Substitutions in a minibinder against an Aeromicrobium ParB/Sulfiredoxin domain-containing protein

The binder covers a surface made of short strands and the loops around them, with a hydrophobic middle, charged edges and a proline-rich stretch near the N-terminus. The target is a ParB/Sulfiredoxin domain-containing protein from Aeromicrobium, possibly just one domain of it, and the binder is a helical protein of 76 residues. All structures and binding effects here are computed, not measured, and may be mistaken.

Target sequence: MVRLPRLGPKLAAPPTDLDDSSQERLDEFLRMAGDAKVVSTRRLLWLAVVFAGPLKLKDQSNVKRAGETMVLTPHTVVMTPQEHVGVAKVSYYLEQLEAGEQLKAARITDAGRDAGLWHLDGLHRLLAARIMGESLEADVYR

Starting binder: SGKEIYEGLSPDQKEYYDRMLKYGIKVYKNASKGQRKYIAKAFRELAAEKYGEDLSDEDIDKLADYFIEQVEEALQ

Computed backbone of the complex, before any changes:
């Protein structure tokens, strides 16, 4: 009996630097996705969006107020409890950015000095913006 | 030690490590204290995926610990 090892997808190349071109970041994203419908958030470390698991947040309904806005640059580290992202959704926003459209602001919470910034809504928009090397506005919650 | 494991990597494996290190320093620089522990966990998972065919889990853990030490030293 011949035993053939079955290996999962390999990292095809070293992660691209944030200073690399948008085309290089796009190529790497597509390579990681391959034919899959979803990509693990943990594999997107080079976009400074890192899976963190469930976040214990304050009750948003009790302390939410008219939020301030901020600009999330390509270098701003934002955490997410979301384990996977949809390839089709990221691609949709990439097409909008290539067409010159401005994306709707994300929603983030500022969980304090230690916990940092956390995504509440707009992860696919954030990833598309990061791939294109663009900033994304965000509404801040506390 | 994690340094000895690094020194024993092939040239291609060292290049991957060195690019991850440059990248990790940039990400840590912009990360809060609490965010850094999650970034370190993500690196360990990537190292296991990249080096799992050639290194034992113990050696991968040592390599990952060495990587984090280097990132932290670069930010002093």
């Amino acid at each position: 009996m011949v035993r053939l090892p079955r290996l999962g997808p390999k990292l095809a190349a070293p992660p691209t630097d944030l200073d690399d071109s948008s085309q290089e970041r796009l190529d790497e994203f597509l390579r990681m996705a391959g034919d899959a419908k979803v990509v693990s958030t943990r594999r997107l470390l080079w976009l400074a969006v890192v899976f963190a698991g469930p976040l214990k947040l304050k009750d948003q309904s009790n302390v939410k107020r008219a939020g301030e806005t901020m600009v999330l640059t390509p270098h701003t580290v934002v955490m997410t409890p979301q384990e996977h992202v949809g390839v089709a959704k990221v691609s949709y926003y990439l097409e909008q950015l290539e067409a010159g459209e401005q994306l709707k602001a994300a929603r983030i919470t500022d969980a304090g000095r230690d916990a940092g910034l956390w995504h509440l809504d707009g992860l696919h928009r954030l990833l598309a913006a990061r791939i294109m090397g663009e900033s994304l506005e965000a509404d801040v919650y506390r | 030690s994690g340094k000895e494991i690094y020194e024993g990597l092939s040239p291609d494996q060292k290049e991957y490590y060195d690019r991850m290190l440059k990248y990790g320093i940039k990400v840590y620089k912009n990360a809060s204290k609490g965010q850094r522990k999650y970034i370190a966990k993500a690196f360990r998972e990537l190292a296991a995926e990249k080096y799992g065919e050639d290194l034992s889990d113990e050696d991968i853990d040592k390599l990952a610990d060495y990587f984090i030490e280097q990132v932290e030293e670069a930010l002093q």

At the start, the binder's helix 2 lies along target A13 to L18 and reaches W46. Helix 3 crosses target L45, V50, A52, V77, M79 and W118, with hydrogen bonds to the D114 backbone at one end and salt bridges to R42 and R43 at the other. Each mutant is made from, and compared with, the best design so far, called the working design.

Mutant 1. Changing L to K at position 46 and E to S at position 49 is predicted to be harmful. Both sit in helix 3. Binder L46 only grazes target L11, R43 and L45, and the lysine brings a positive charge near target R31. The serine gives up E49's salt bridge with target R43. Both changes plausibly suit this arginine-rich edge poorly, and neither is kept.

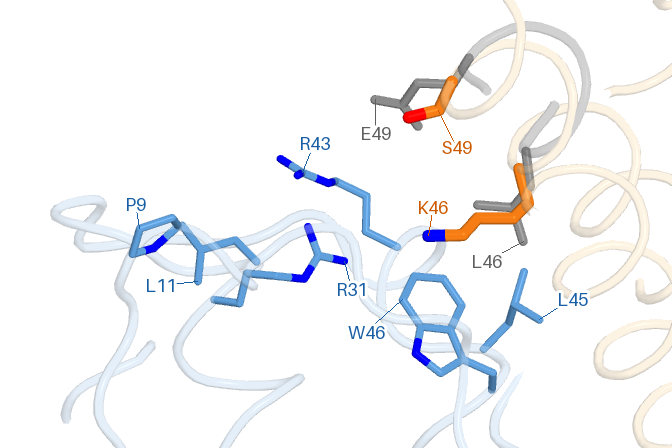
Binder L to K at 46 and E to S at 49 near target R31, R43 and L45, with old side chains gray, new ones orange and target residues blue. These views use one predicted model apiece and draw its polar contacts as dashes; the discussion ignores those that don't recur across predictions.

Mutant 2. With R to K at position 19 and A to R at position 42, the binder outperforms the start in silico. In helix 2, the lysine loses R19's packing on target P14 and its hydrogen bond to the P15 backbone. In helix 3, A42 has no lasting contact, whereas the arginine packs against target R42, L45 and F51 and hydrogen-bonds to the F51 backbone. Binder Y16 also picks up target A12. The new contacts probably outweigh the repulsion between the two arginines, though neither substitution is tested alone. This becomes the working design.

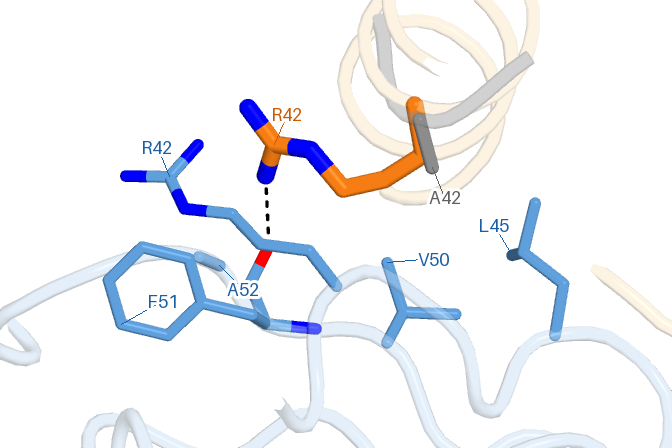
Binder A to R at 42, with target R42, L45 and F51.

Mutant 3. The pairing of I to V at position 39 with E to L at position 45 is strongly disfavored by the calculation. Both are in helix 3. Binder I39 spans target L45 and V50, but valine, one carbon smaller, reaches only L45. The leucine rests on target R42 without E45's salt bridge. Binder V27 gains target L45, while Y16 loses A12. Poorer hydrophobic filling and the lost charge pair could both contribute, and the working design stands.

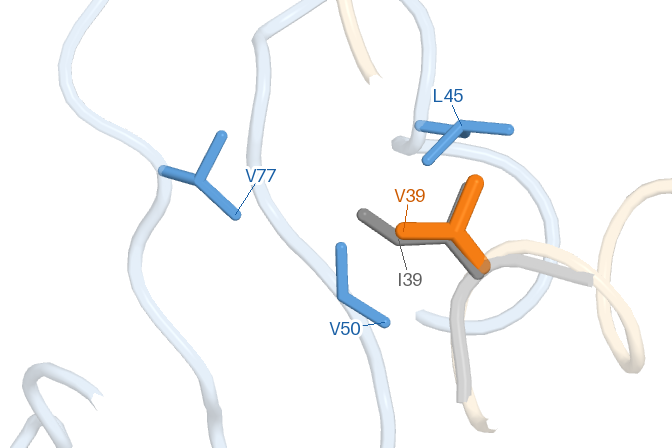
Binder I to V at 39, with target L45, V50 and V77.

Mutant 4. Substituting Q to G at position 35 and R to Y at position 42 is predicted to be severely deleterious. The complex cannot be modelled reliably, so the new contacts are unknown. In the working design, Q35 of helix 3 hydrogen-bonds to the target V77 backbone and packs against V77, M79 and G116. Glycine has no side chain for this and tends to destabilize helices, but the arginine that bonds to target F51 is removed too. The mutant is dropped.

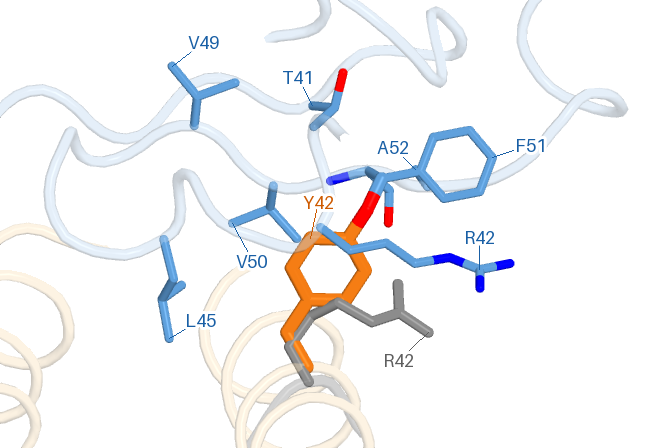
Binder R to Y at 42, with target R42, L45, F51 and A52.

Mutant 5. Y to M at position 23, together with E to G at position 53, is predicted to be beneficial. In the working design, Y23 of helix 2 packs on target T16, L45 and W46 and hydrogen-bonds to the backbone of L45, W46 and A48. Methionine keeps only the packing on L45 and W46. Position 53, in a binder loop, stays clear of the target. The contacts do not explain the gain; a flexible side chain may fit better, or glycine may ease the loop. Both substitutions are carried forward.

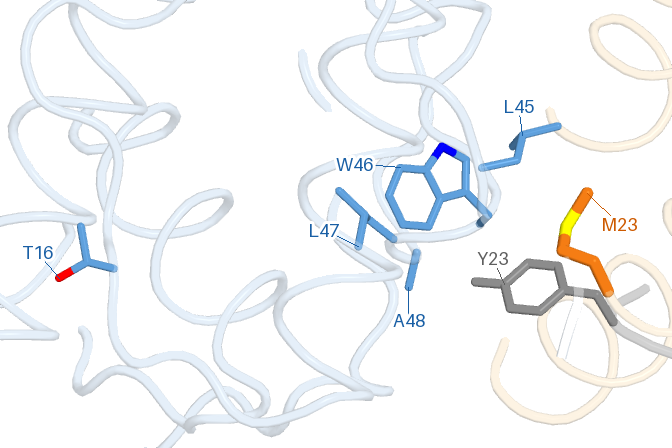
Binder Y to M at 23, with target T16, L45, W46 and A48.

Mutant 6. Combining I to V at position 39 with R to Y at position 42 gives a binder that badly underperforms in silico. This time the valine holds neither target L45 nor V50. The tyrosine still packs on target R42 and L45, but it loses F51 and hydrogen-bonds to the A52 backbone instead. Two neighboring contacts with the hydrophobic middle thus change at once, which may explain the large drop. Neither substitution is retained.

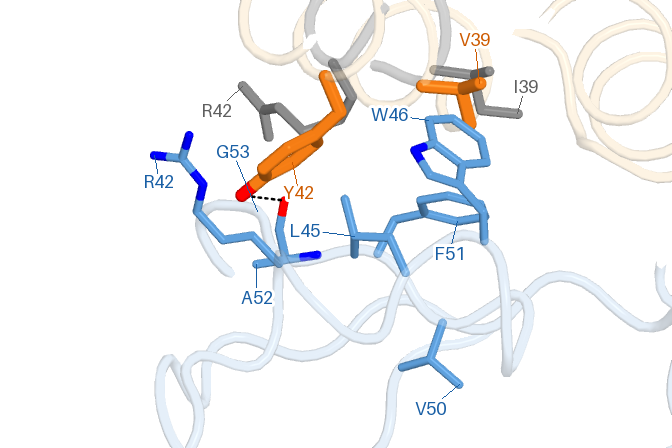
Binder R to Y at 42 and I to V at 39, with target L45, V50, F51 and A52.

Mutant 7. R to K at position 42 and L to N at position 46 are together predicted to be very harmful. Lysine keeps the packing and backbone hydrogen bond at target F51, and still sits near the like charge of target R42, but no longer packs on R42 or L45. The asparagine only brushes target R42 and is a poorer helix former than leucine. Positive charge at binder position 42 does not seem sufficient, and arginine's broad, flat end may matter. The working design is unchanged.

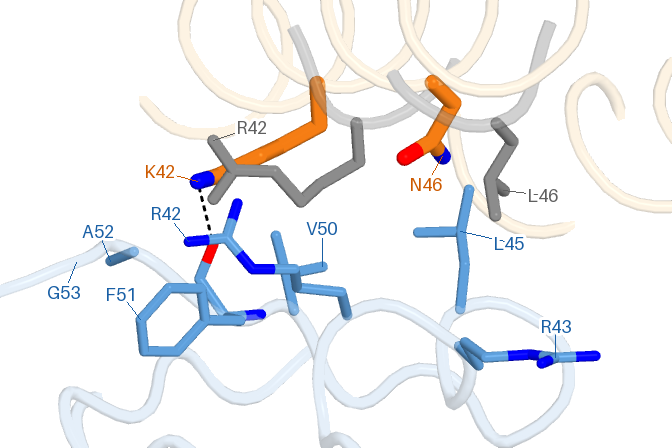
Binder R to K at 42 and L to N at 46, with target R42, R43, L45 and F51.

Mutant 8. The calculation strongly disfavors K to P at position 19 combined with E to D at position 49. The contacts offer no explanation: neither residue at 19 holds the target, and aspartate keeps the salt bridge with target R43. A likely cause lies within the binder, since proline inside helix 2 breaks the backbone hydrogen-bond pattern and aspartate suits helices less than glutamate. Both are discarded.

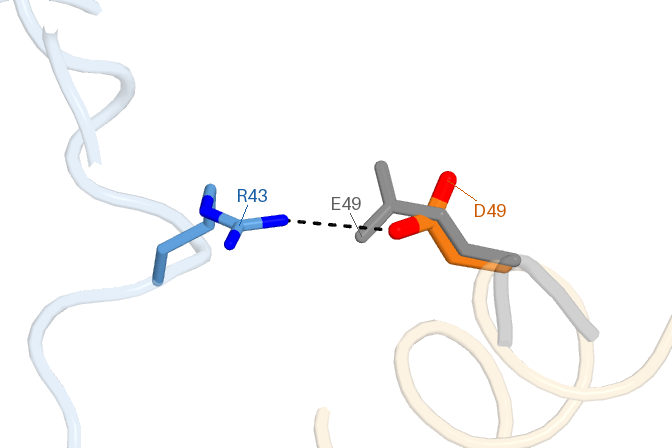
Binder E to D at 49, with target R43.

Mutant 9. Changing N to Q at position 30 and R to N at position 42 is predicted to be highly deleterious. At the end of helix 2, glutamine turns a glancing contact with target H75 into packing. The short asparagine packs on target F51 and A52 and bonds to the A52 backbone, but leaves R42 and L45. The binder shifts on the target, and its I39 also loses L45. Uncovering that leucine is a plausible cost, and the mutant is set aside.

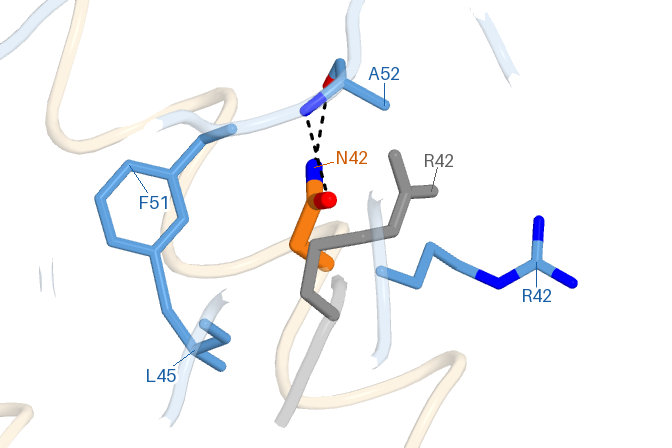
Binder R to N at 42, with target R42, L45, F51 and A52.

Mutant 10. A binder with M to F at position 23 and K to F at position 33 underperforms by a wide margin in silico. M23 touches both target L45 and W46, whereas the rigid ring keeps only W46. At the start of helix 3, F33 just skims target R113 and D114, so it adds a large hydrophobic group with little to bury it against. Either could be responsible, and neither is kept.

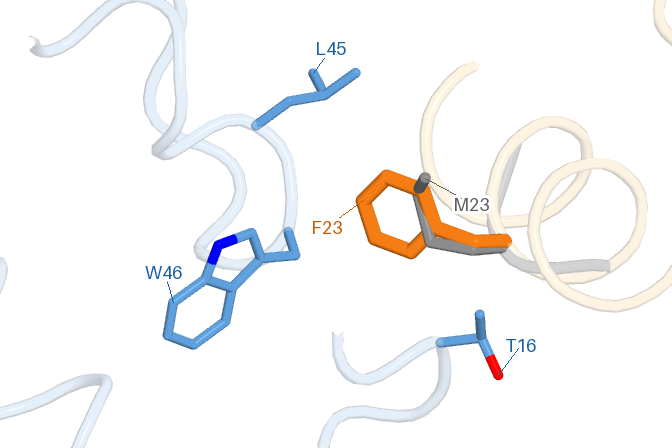
Binder M to F at 23, with the old binder laid onto the new pose, beside target T16, L45 and W46.

Mutant 11. G to S at position 34 plus I to L at position 39 is predicted to do serious harm. Binder G34, in helix 3, makes a backbone-to-backbone hydrogen bond with target D114. Serine still bonds to that backbone, but the main-chain pairing is gone. Leucine keeps target V50 and loses L45. Since it is the same size as isoleucine, shape seems to matter for reaching both. The working design stays.

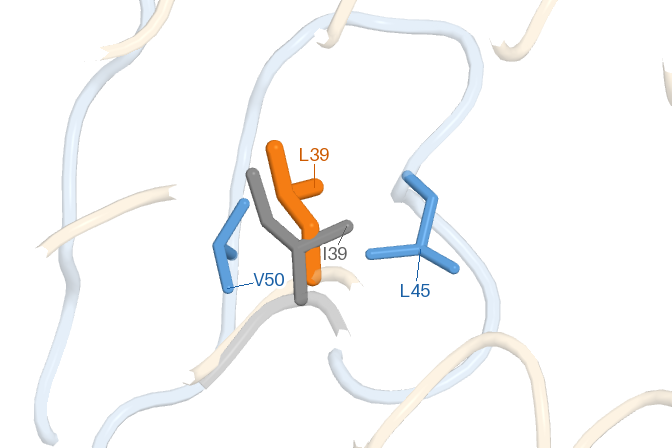
Binder I to L at 39, with target L45 and V50.

Mutant 12. K to P at position 33 along with K to E at position 50 is favored by the calculation. Neither adds much contact: P33 lightly touches target R113 and D114, and E50, in helix 3, grazes target L11. Elsewhere, binder K19 now packs on target P14, and binder K26 gains a salt bridge with target D19. Proline often suits the first turn of a helix and may steady this one, while removing two lysines may suit the nearby target arginines. The pair joins the working design.

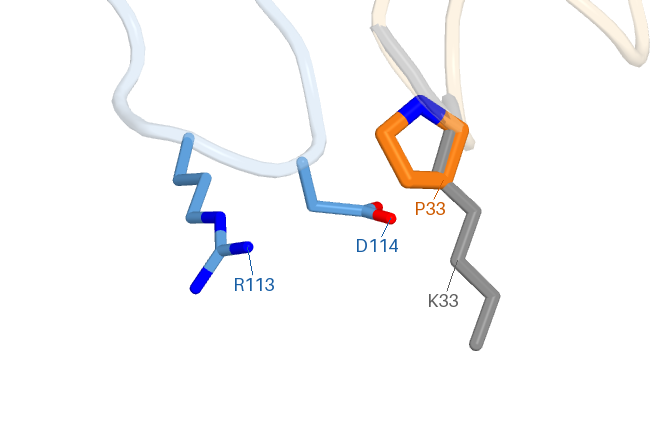
Binder K to P at 33, with the old binder laid onto the new pose, beside target R113 and D114.

Mutant 13. Changing K to R at position 19 and M to Y at position 23, both back to the starting residues, is predicted to be deleterious. The arginine loses K19's packing on target P14, and the tyrosine holds W46 but not L45. Neither recovers its earlier hydrogen bonds. The result supports K19 and M23 as a pair without separating their effects, and both remain.

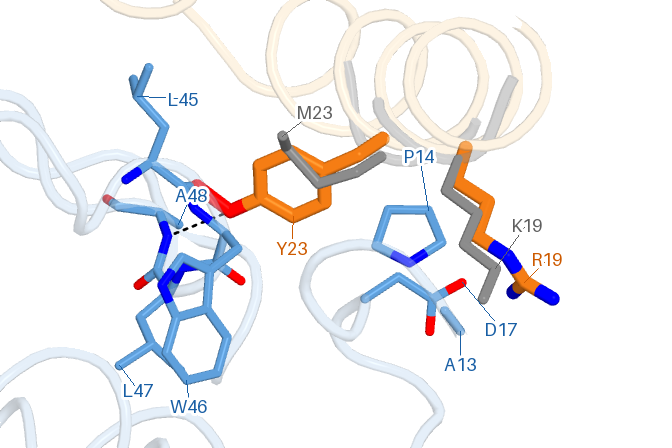
Binder M to Y at 23 and K to R at 19, with target P14, L45 and W46.

Mutant 14. With S to G at position 32 and I to T at position 60, the binder underperforms in silico. S32, in the loop before helix 3, hydrogen-bonds to the target D114 backbone, whereas glycine makes only faint contact with R113 and D114. Position 60, in helix 4, has no lasting target contact either way. The lost bond is the visible cost, though threonine could also weaken the binder's fold. Neither is adopted.

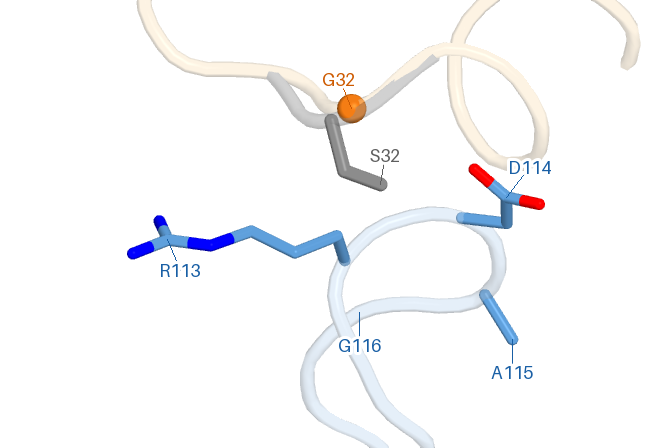
Binder S to G at 32, with target R113 and D114.

Mutant 15. The combination of Y to R at position 38 and E to W at position 49 is heavily disfavored by the calculation. Binder Y38, in helix 3, packs against target A52, M79 and W118. Arginine keeps A52 and M79, adds V50 and a bond to the A52 backbone, and loses W118. Tryptophan lies against target R42 and R43 in place of the salt bridge. The binder moves, gaining contacts with target E28, R43 and R113 but losing its packing on P14 and the salt bridge from its K26 to target D17. A charge probably suits this hydrophobic patch less than a ring does. The mutant is dropped.

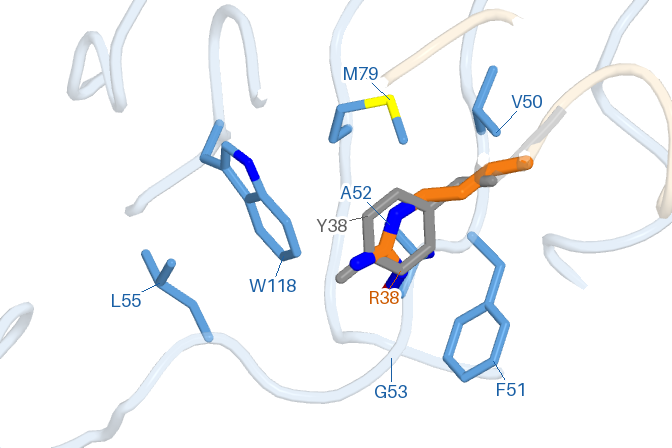
Binder Y to R at 38, with target V50, A52, M79 and W118.

Mutant 16. Q to M at position 35 with A to V at position 48 is predicted to be very harmful. No reliable bound structure emerges. Methionine is close to glutamine in size but cannot replace its hydrogen bonds to the backbone of target V77 and L117. A48 has no steady target contact, though valine may strain helix 3. Both mutants lacking Q35 lose a dependable pose, which suggests that its amide anchors the binder, although each carries a second change. The working design is retained.

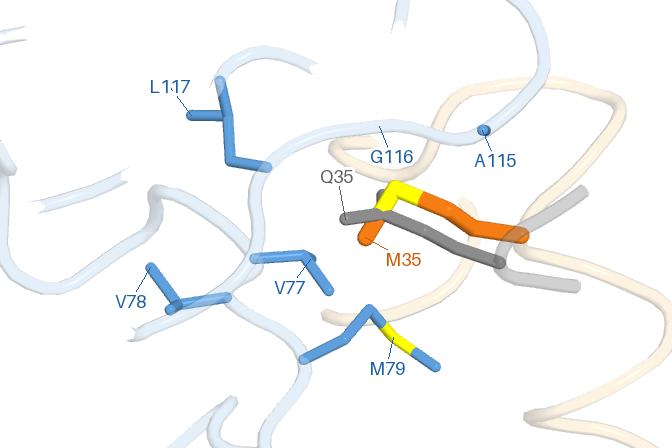
Binder Q to M at 35, with target V77, M79, G116 and L117.

Mutant 17. Substituting K to L at position 19 and P to Y at position 33 yields a binder that greatly underperforms in silico. Leucine packs on target A13 instead of P14, and the tyrosine hardly reaches D114. Binder K26 loses its salt bridge with target D19, and binder G34 loses a hydrogen bond to D114. Like phenylalanine before it, the ring at 33 finds little to pack on, and removing proline may loosen the start of the helix. Neither is kept.

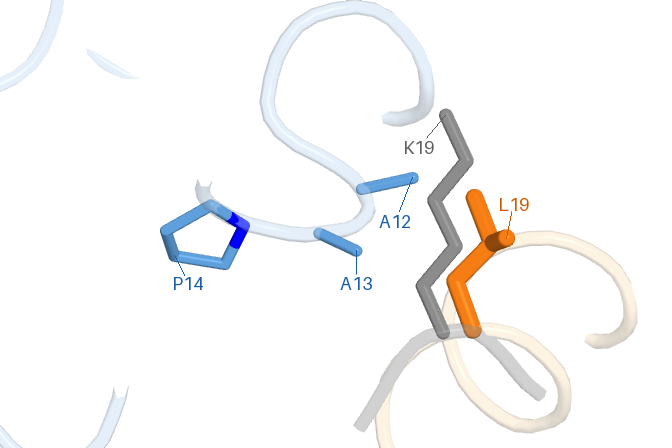
Binder K to L at 19, with target A12, A13 and P14.

The best design overall is mutant 12, which far outperforms the start in silico and has a confidently modelled interface. It carries R to K at position 19, Y to M at 23, K to P at 33, A to R at 42, K to E at 50 and E to G at 53.

Final binder: SGKEIYEGLSPDQKEYYDKMLKMGIKVYKNASPGQRKYIAKRFRELAAEEYGGDLSDEDIDKLADYFIEQVEEALQ

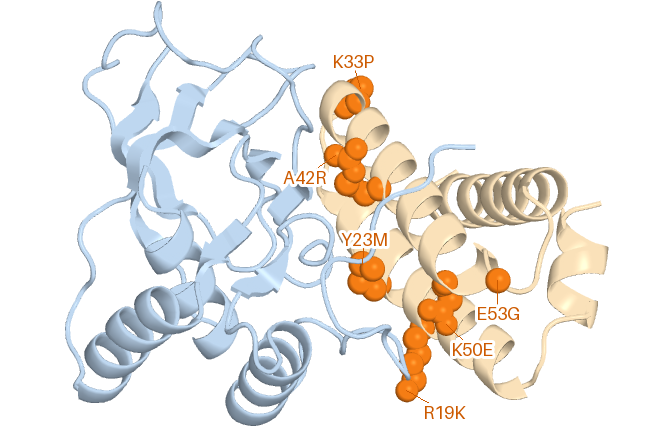
The final complex, with the target pale blue, the binder pale orange and the side chains that differ from the start as orange spheres.

Because substitutions come in pairs, what this target wants at any one position is an inference. The predictions favor a helix 3 that combines close packing with hydrogen bonds to the target's backbone. That means glutamine at binder position 35 for target V77 and L117, an aromatic ring at 38 for A52, M79 and W118, isoleucine at 39 to span L45 and V50, and arginine at 42, the only residue tried there that both covers L45 and bonds to F51. Binder S32 and G34 hold the target D114 backbone, with proline favored between them.

Along helix 2, the predictions favor lysine at binder position 19 against target P14 and flexible methionine at 23 against L45 and W46. At the edges they favor opposite charges, with binder K26 facing target D17 and D19, and binder E45 and E49 facing target R42 and R43. They argue against uncovering target L45, removing those salt bridges, replacing binder Q35, or giving the binder an aromatic ring at 33 or a proline inside helix 2.